Student: The target is a phosphoesterase from Eubacteriales, with this sequence: MYKIGVISDTHGLLREEVMSQLEDCQLILHAGDINKPEILTTLERIAPLKVVRGNNDKGEWAEALPEQLRFTVEGKNFFMVHNKKDFIKDRTGIDVMICGHSHKYSCNLEGETYVLNPGSCGKRRFDLAITMAILTINQGQMEIKQIDLPH

The starting minibinder is: MELRVEDVEIIVKAIPDSQFNEAFWAYQAIKFLPPGSEAVKVEARRREEGGRITYTFRIYYIPAEELRRQ

Predicted starting complex, target first:
């Protein structure tokens, strides 16, 4: 079983509860709005990290981040970008499209493509829940679970 | 020894005189390989359009399990 932690919109806060959920993951995905480069350093100590730049990520450290990524993990094709407005239109061959920005968790199967926003696991904005996703791949079968965190 | 292929696409904002050039992004793409892998060859393609640069990397590598075999 291959386990992926999917987070977004930390906005300078990496919660202990988030790190606990990530400890047994083989890969961490961060969909942007990190706000502090130290969060990336901390996440990289837990597992390999793939990250995209969010709209609030400024400075030289943020310029070193890609804005969009397309990659394959365990035979599944991923596309990640911070704002869903920047999703590529042709989803052929993409198993999972990941975004953040809205701070609202959502996971929908659109055709053969999962469209996932893990929500925000960082500073609470308005009355939105604090969330993340755990994505598992087991013998080519994928499962996506919402994790609600205390706040 | 088994040679595998990984394709990675990285899209960045086009910034004049950026210190983050093709070589930098190639090294970032190599980080997408499974841990313990050895990159053997990287083929890169670059396309600039609409204020963005798309880097397409094809990485030929030896997975960790093949490296441990003798």
């Amino acid at each position: 079983m291959y386990k992926i932690g999917v987070i977004s919109d930390t906005h300078g806060l990496l919660r202990e509860e988030v790190m606990s959920q990530l400890e047994d993951c083989q890969l961490i995905l961060h969909a942007g709005d990190i706000n502090k480069p130290e969060i990336l350093t901390t996440l990289e100590r837990i597992a390999p990290l793939k990250v995209v730049r969010g709209n609030n990520d400024k400075g030289e450290w943020a310029e070193a981040l890609p804005e969009q990524l397309r990659f394959t993990v365990e035979g599944k094709n991923f596309f990640m970008v911070h704002n869903k407005k920047d999703f590529i239109k042709d989803r052929t061959g993409i198993d999972v499209m990941i975004c953040g920005h809205s701070h609202k968790y959502s996971c929908n199967l659109e055709g053969e493509t999962y469209v996932l926003n893990p929500g925000s696991c960082g500073k609470r904005r308005f009355d939105l829940a604090i969330t993340m996703a755990i994505l598992t791949i087991n013998q080519g079968q994928m499962e996506i679970k919402q994790i609600d965190l205390p706040h | 020894m088994e040679l595998r292929v990984e394709d990675v696409e990285i899209i960045v904002k086009a910034i004049p005189d950026s210190q983050f050039n093709e070589a930098f992004w190639a090294y970032q793409a190599i980080k997408f390989l499974p841990p313990g892998s050895e990159a053997v060859k990287v083929e890169a393609r670059r396309r600039e359009e609409g204020g963005r640069i798309t880097y397409t990397f094809r990485i030929y590598y030896i997975p960790a399990e093949e490296l441990r075999r003798q």

Tutor: All structures and binding effects here are predicted, and none is an experimental measurement.

Student: The first edit is V12Y, in the binder's first strand, where Val12 rests against target Pro66. What happens?

Tutor: Predicted affinity decreases sharply, and no reliable binding pose emerges. A tyrosine ring is probably too large for the space valine occupies. The starting design remains the parent.

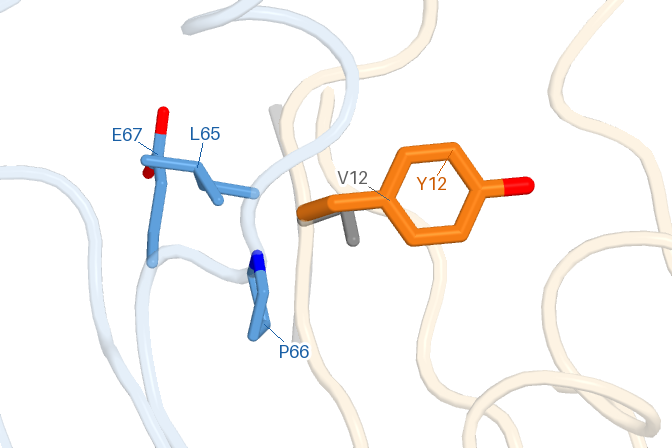
V12Y beside target Leu65, Pro66 and Glu67, with the old side chain gray, the new one orange and target residues blue. These views use one predicted model apiece and draw its polar contacts as dashes; the text follows the consensus of the predictions, so the two can differ.

Student: What about E6Q/K13M, on the same strand? Glu6 hydrogen-bonds to the backbone of target Thr72, and Lys13 grazes target Glu67.

Tutor: This ranks higher and becomes the parent. Gln6 only brushes target Thr72, while Met13 lies against target Glu67. The added packing may help, but the effects of the two edits can't be separated.

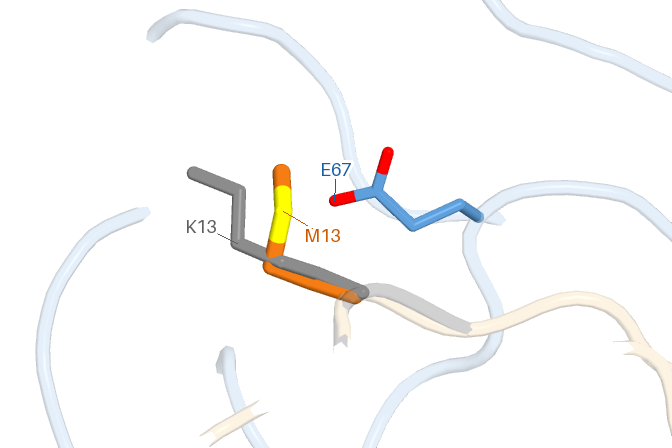
K13M next to target Glu67.

Student: Q19S/F20R changes a binder loop. Gln19 hydrogen-bonds to target Glu60, and Phe20 covers Glu60, Glu63 and Ala64 on a target helix.

Tutor: The pair is expected to reduce affinity. Ser19 has no lasting contact, although Arg20 bonds to the backbone of target Glu60, keeps some packing and forms a salt bridge with target Glu63. Those polar gains apparently don't repay the loss of the ring and the glutamine's bond.

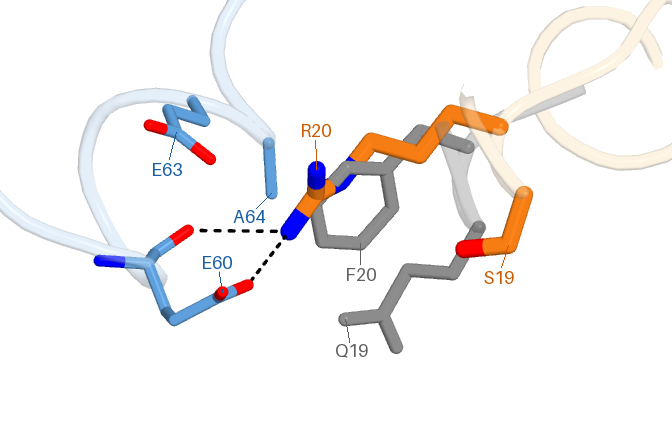
Q19S/F20R with target Glu60, Glu63 and Ala64.

Student: And Q6L/M13K/F32E? Gln6 and Met13 meet target Thr72 and Glu67, while Phe32, in the binder's first helix, nestles against target Lys50, Leu69 and Phe71.

Tutor: It is a far poorer predicted binder, with no dependable pose. Putting a charge against leucine and phenylalanine is a plausible cause, though this round doesn't isolate it.

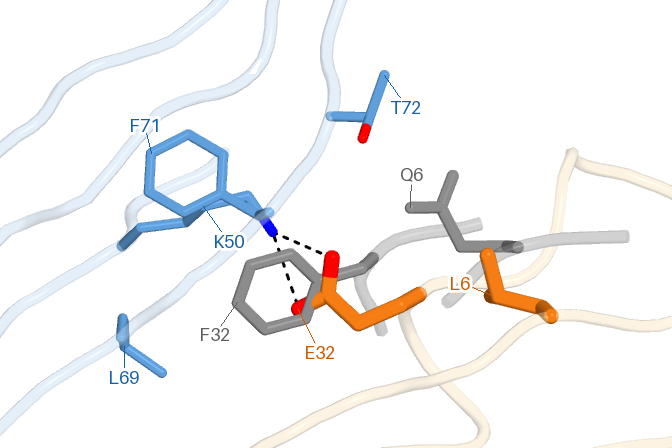
F32E and Q6L with target Lys50, Leu69, Phe71 and Thr72.

Student: Next is V8E/V12K, in the first strand. In this parent, Val8 skims target Arg70, and Val12 skims target Pro66 and Glu67.

Tutor: It ranks much lower. The binder's strand slips along the target's: Lys12 takes over Ile11's backbone pairing with target Glu67, and binder Ile10 replaces Glu9 opposite target Arg70. Valines favor strands, and these two may help hold the original alignment.

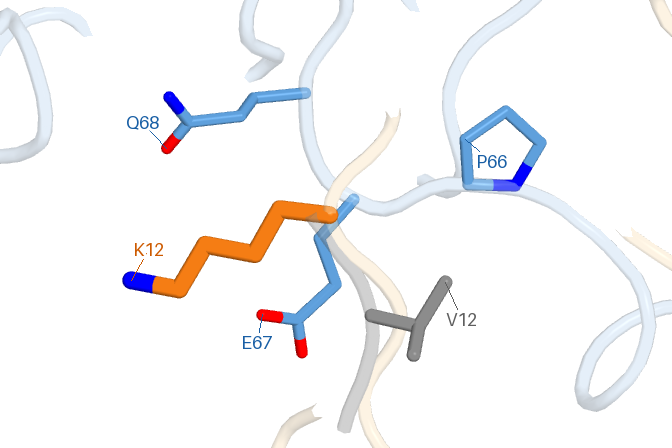
V12K with target Pro66, Glu67 and Gln68.

Student: How does F24W fare? Phe24, in the first helix, leans on target Ala64.

Tutor: Predicted affinity is essentially unchanged, so the parent stays. Trp24 keeps the packing and adds a hydrogen bond to that alanine's backbone. There seems to be room for a larger ring, but an extra bond need not bring a gain.

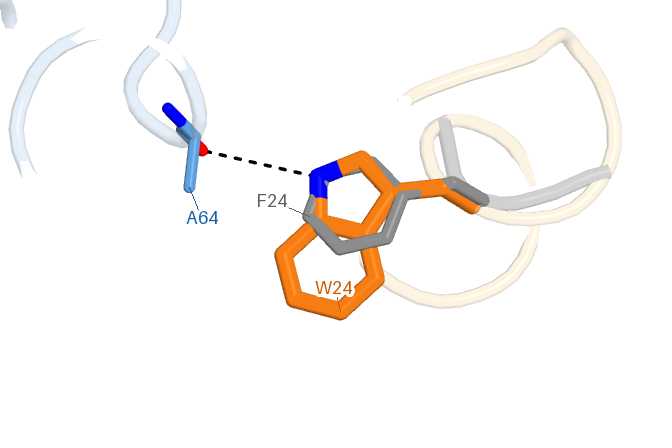
F24W beside target Ala64.

Student: Then comes Q6L/I11R/F32Q. Gln6 brushes target Thr72, and Phe32 sits on target Lys50, Leu69 and Phe71. Ile11, in the first strand, pairs its backbone with target Glu67 and Gln68 and packs against the latter.

Tutor: This is far inferior by the score. Arg11 preserves the isoleucine's contacts, binder Arg52 gains packing with target Glu67, and Leu6 makes no stable contact. Gln32 hydrogen-bonds to target Lys50 but leaves Leu69 and Phe71, and that lost hydrophobic contact is the likeliest cost.

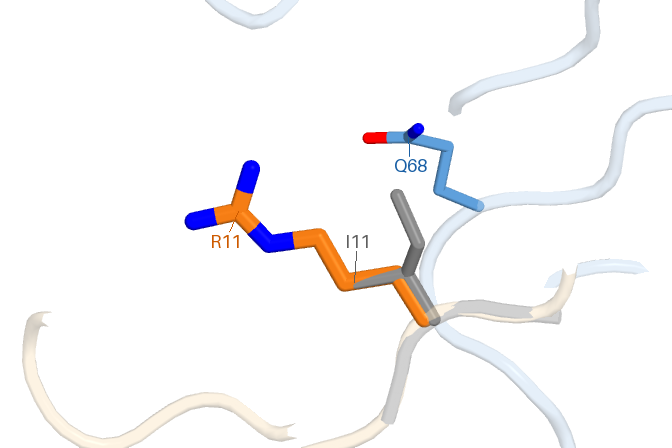
I11R against target Gln68.

Student: What if the edits are Q6L/F32R, changing the same light touch on target Thr72 and the same ring?

Tutor: A large drop in affinity is predicted, and the binder's placement becomes uncertain. Arginine probably suits neither the hydrophobic patch nor the positive charge of target Lys50, although Q6L again clouds the attribution.

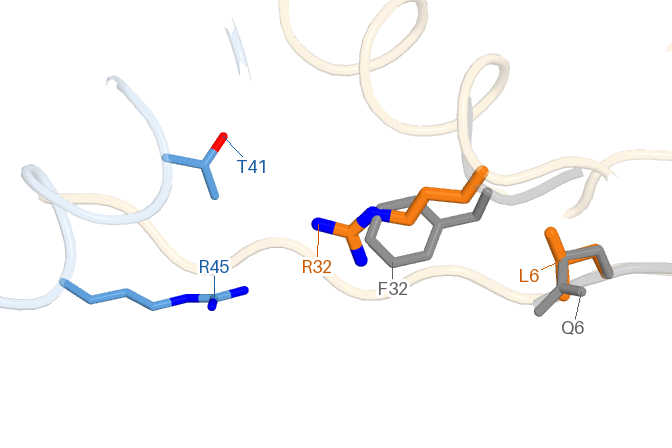
Q6L/F32R with target Thr41 and Arg45, the old binder laid onto the new pose.

Student: Now M13K/I15V/K31G. Met13 lies against target Glu67, Ile15 in a loop contacts target Glu63, and Lys31 in the first helix just reaches target Lys50.

Tutor: Together they are expected to enhance affinity, and this is the new parent. The restored Lys13 only grazes target Glu67, Val15 loses its contact, and Phe20 leaves target Glu60. However, the Gly31 backbone hydrogen-bonds to target Lys50, and Arg52, in the binder's third strand, gains a salt bridge with target Asp86. Removing a lysine near another lysine may also ease repulsion, but no single edit can take the credit.

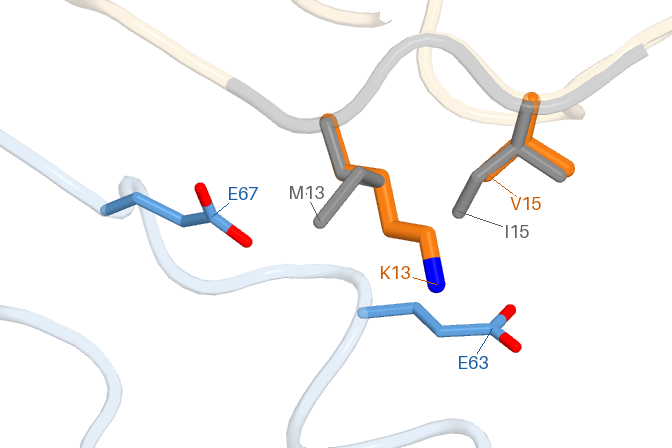
M13K/I15V with target Glu63 and Glu67.

Student: What does F24I/R52A do? Phe24 rests on target Ala64, and Arg52 forms salt bridges with target Glu67 and Asp86.

Tutor: The design ranks far lower and has no trustworthy pose. Alanine cannot make those bridges, and isoleucine may not reach as far as the ring. Either loss could be responsible.

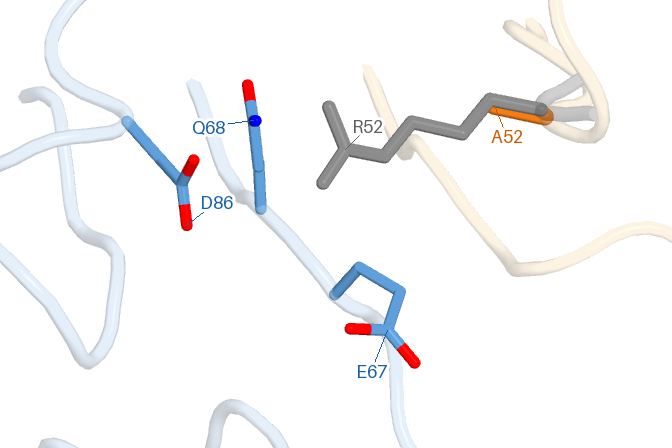
R52A with target Glu67, Gln68 and Asp86.

Student: And I11T alone, where Ile11 pairs with the backbone of target Glu67 and Gln68 and leans on Gln68?

Tutor: Predicted affinity increases, so Thr11 is carried forward. The contacts are the same and don't explain the gain. Possibly threonine keeps the branched shape that strands favor while suiting polar neighbors better.

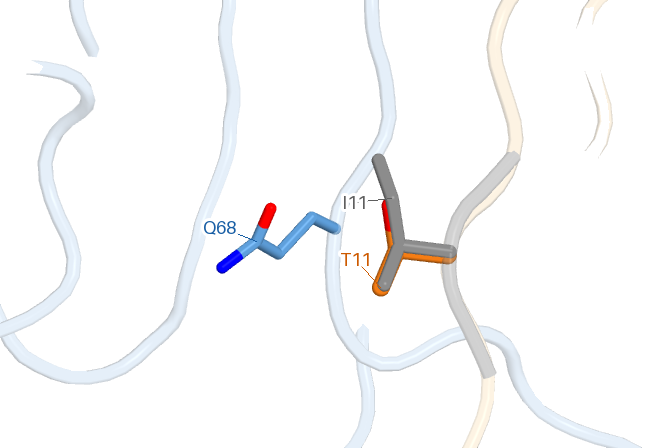
I11T beside target Gln68.

Student: Next is I10L/F24W/W25Y. Ile10, in the first strand, touches target Leu69. In the first helix, Phe24 touches target Ala64, and Trp25 spans target Ala64, Leu65 and Pro66.

Tutor: That is a poorer predicted binder. Leu10 adds contact with target Pro66, and Trp24 stays on target Ala64, but Tyr25 trades broad packing for a hydrogen bond to that alanine's backbone. Since F24W alone is neutral in an earlier parent, suspicion falls on the smaller ring at 25, or perhaps on Leu10.

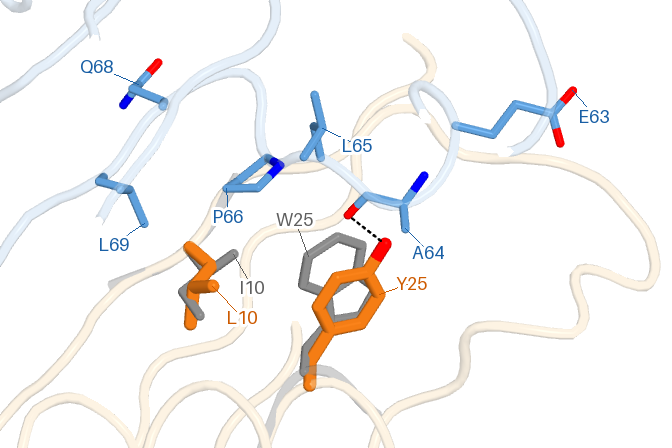
I10L/W25Y with target Ala64, Leu65, Pro66 and Leu69.

Student: What about F32A by itself, removing the ring from target Lys50, Leu69 and Phe71?

Tutor: It is expected to reduce affinity greatly. Ala32 hardly reaches target Lys50, and binder Gly31 loses its bond to that lysine. The hydrogen bond that Gln6 makes to the target Thr72 backbone in this parent also goes. This isolates Phe32 and suggests that it steadies contacts beyond its own.

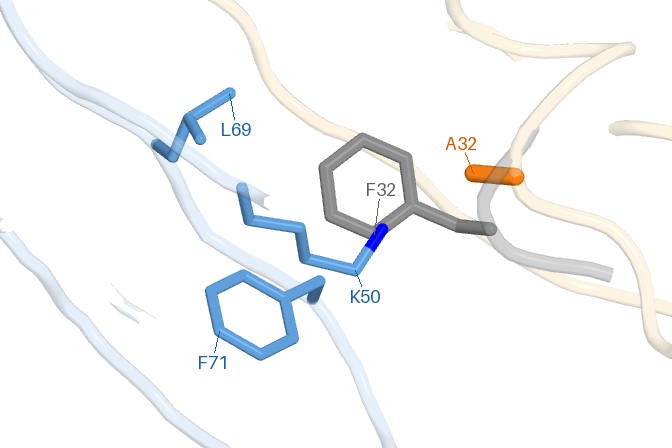
F32A with target Lys50, Leu69 and Phe71.

Student: F32R alone puts a long, charged side chain in place of the ring on that patch. How does it compare?

Tutor: It is much inferior by the score, and no convincing pose is found. Arginine is therefore harmful even without Q6L, presumably because the patch needs a nonpolar partner.

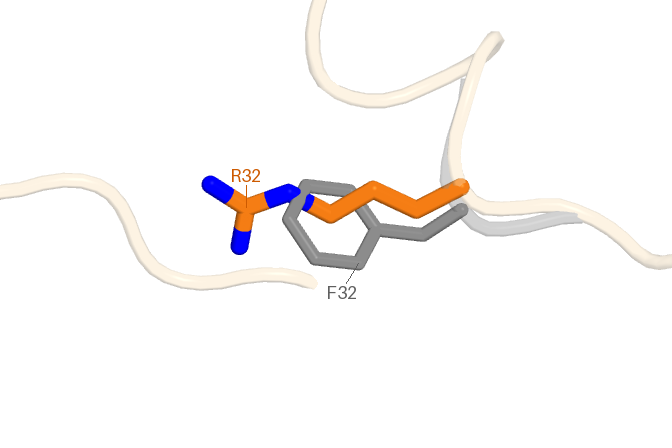
F32R with the old binder laid onto the new pose and no target residue near enough to draw.

Student: And F32W, offering the same patch a larger aromatic ring?

Tutor: Predicted affinity decreases steeply. Trp32 contacts target Lys50 and Leu69 but misses Phe71, and binder Gly31 loses its hydrogen bond. The site seems to need phenylalanine's size and shape as well as its hydrophobicity.

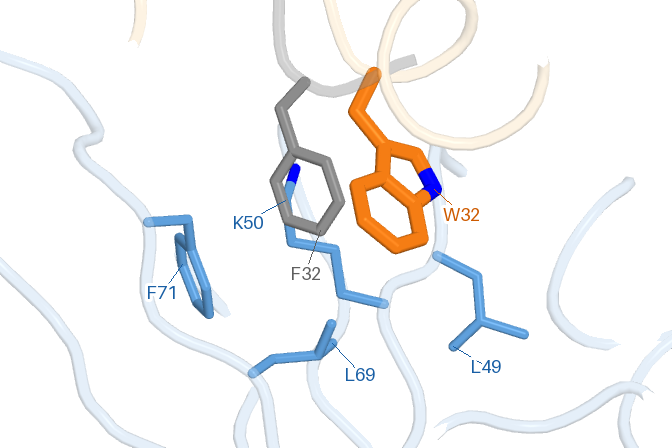
F32W with target Leu49, Lys50, Leu69 and Phe71.

Student: How about Q6H/E9Y/W25Y? In the first strand, Gln6 bonds to the backbone of target Thr72 and Glu9 pairs with that of target Arg70. Trp25 covers target Ala64 through Pro66.

Tutor: It ranks lower than the parent. His6 packs against target Thr72 without the bond, and Tyr9 keeps its pairing while adding packing on target Arg70. Binder Ile10 replaces Val12 against target Pro66. Tyr25 again just bonds to the target Ala64 backbone, so lost tryptophan packing is a likely contributor.

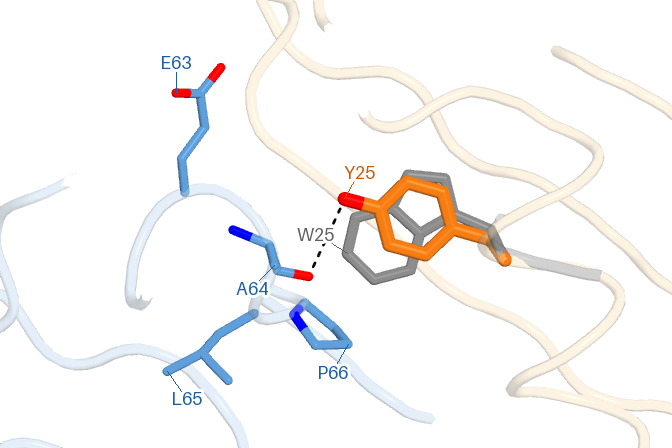
W25Y with target Glu63, Ala64, Leu65 and Pro66.

Student: Then E9Q/F20R/R52N. Glu9 pairs with target Arg70, Phe20 in this parent covers target Glu60, Glu63 and Ala64, and Arg52 bridges to target Glu67.

Tutor: This combination is inferior by the score. Gln9 keeps the pairing and Arg20 forms a salt bridge with target Glu60, but Asn52 has no steady partner. Binder Gln19 and Phe24 lose their contacts too, and Trp25 leaves target Leu65. Arg20 may unsettle its neighbors, and the missing Arg52 bridge may add to the cost.

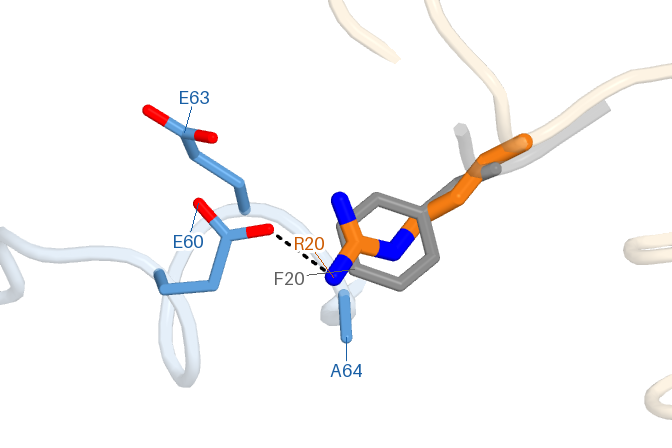
F20R with target Glu60, Glu63 and Ala64.

Student: What happens with T11Q/F20R/W25E? Thr11 pairs with target Glu67 and Gln68, Phe20 lies on the target helix, and Trp25 spans target Ala64 through Pro66.

Tutor: It is a much poorer predicted binder. Gln11 retains the strand contacts and Arg20 bonds to the backbone of target Glu63 and Ala64, but Glu25 makes no lasting contact, and binder Gln19 and Phe24 lose theirs. Removing two rings probably undoes the aromatic cluster around target Ala64.

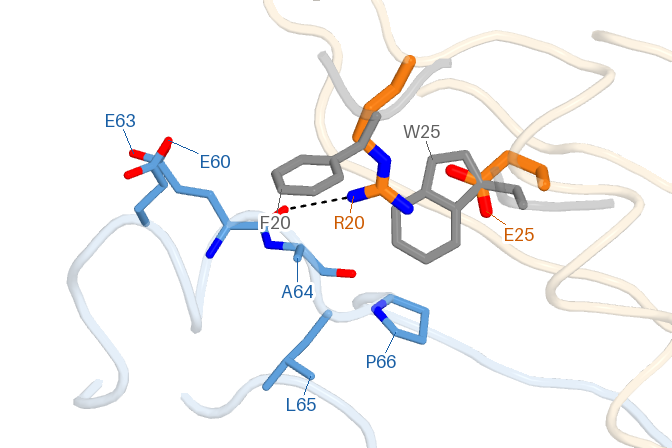
F20R/W25E with target Glu60, Glu63, Ala64, Leu65 and Pro66.

Student: Which design is best overall?

Tutor: The parent from the I11T round. It carries E6Q/I11T/I15V/K31G, ranks far higher than the start and has a confidently predicted interface. Its sequence is: MELRVQDVEITVKAVPDSQFNEAFWAYQAIGFLPPGSEAVKVEARRREEGGRITYTFRIYYIPAEELRRQ

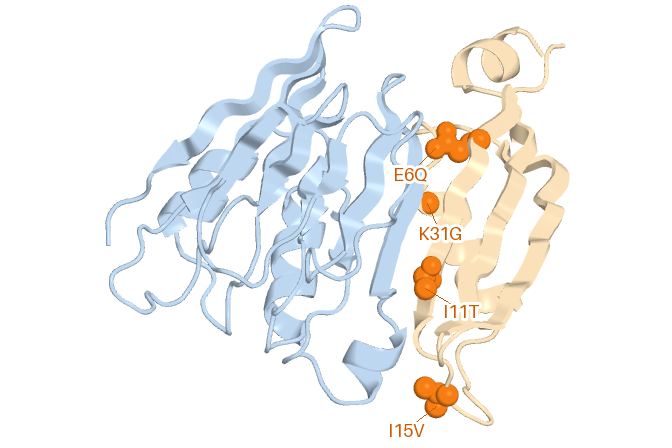
The final complex, with the target pale blue, the binder pale orange and side chains that differ from the start as orange spheres.

Student: So what does this target want from a binder?

Tutor: The predictions favor a strand that pairs, through binder positions 9 and 11, with the backbone of target Arg70, Gln68 and Glu67. Threonine beats isoleucine at 11, while compact, nonpolar Ile10 and Val12 meet target Leu69 and Pro66. Bulk or charge at 12 is best avoided.

They also favor aromatic packing in two places. Binder Phe32 fits target Lys50, Leu69 and Phe71, where smaller, larger and charged replacements each rank far lower. Binder Phe20, Phe24 and Trp25 surround target Ala64. Position 24 accepts tryptophan, but designs with arginine at 20, or tyrosine or glutamate at 25, rank lower, though always alongside other edits.

Around these, the favored design has Gln6 bonding to target Thr72, Gln19 to target Glu60, the Gly31 backbone to target Lys50, and Arg52 bridging to target Glu67, none of them tested singly. The predictions favor keeping such polar links without giving up broad ring packing for a new hydrogen bond or salt bridge.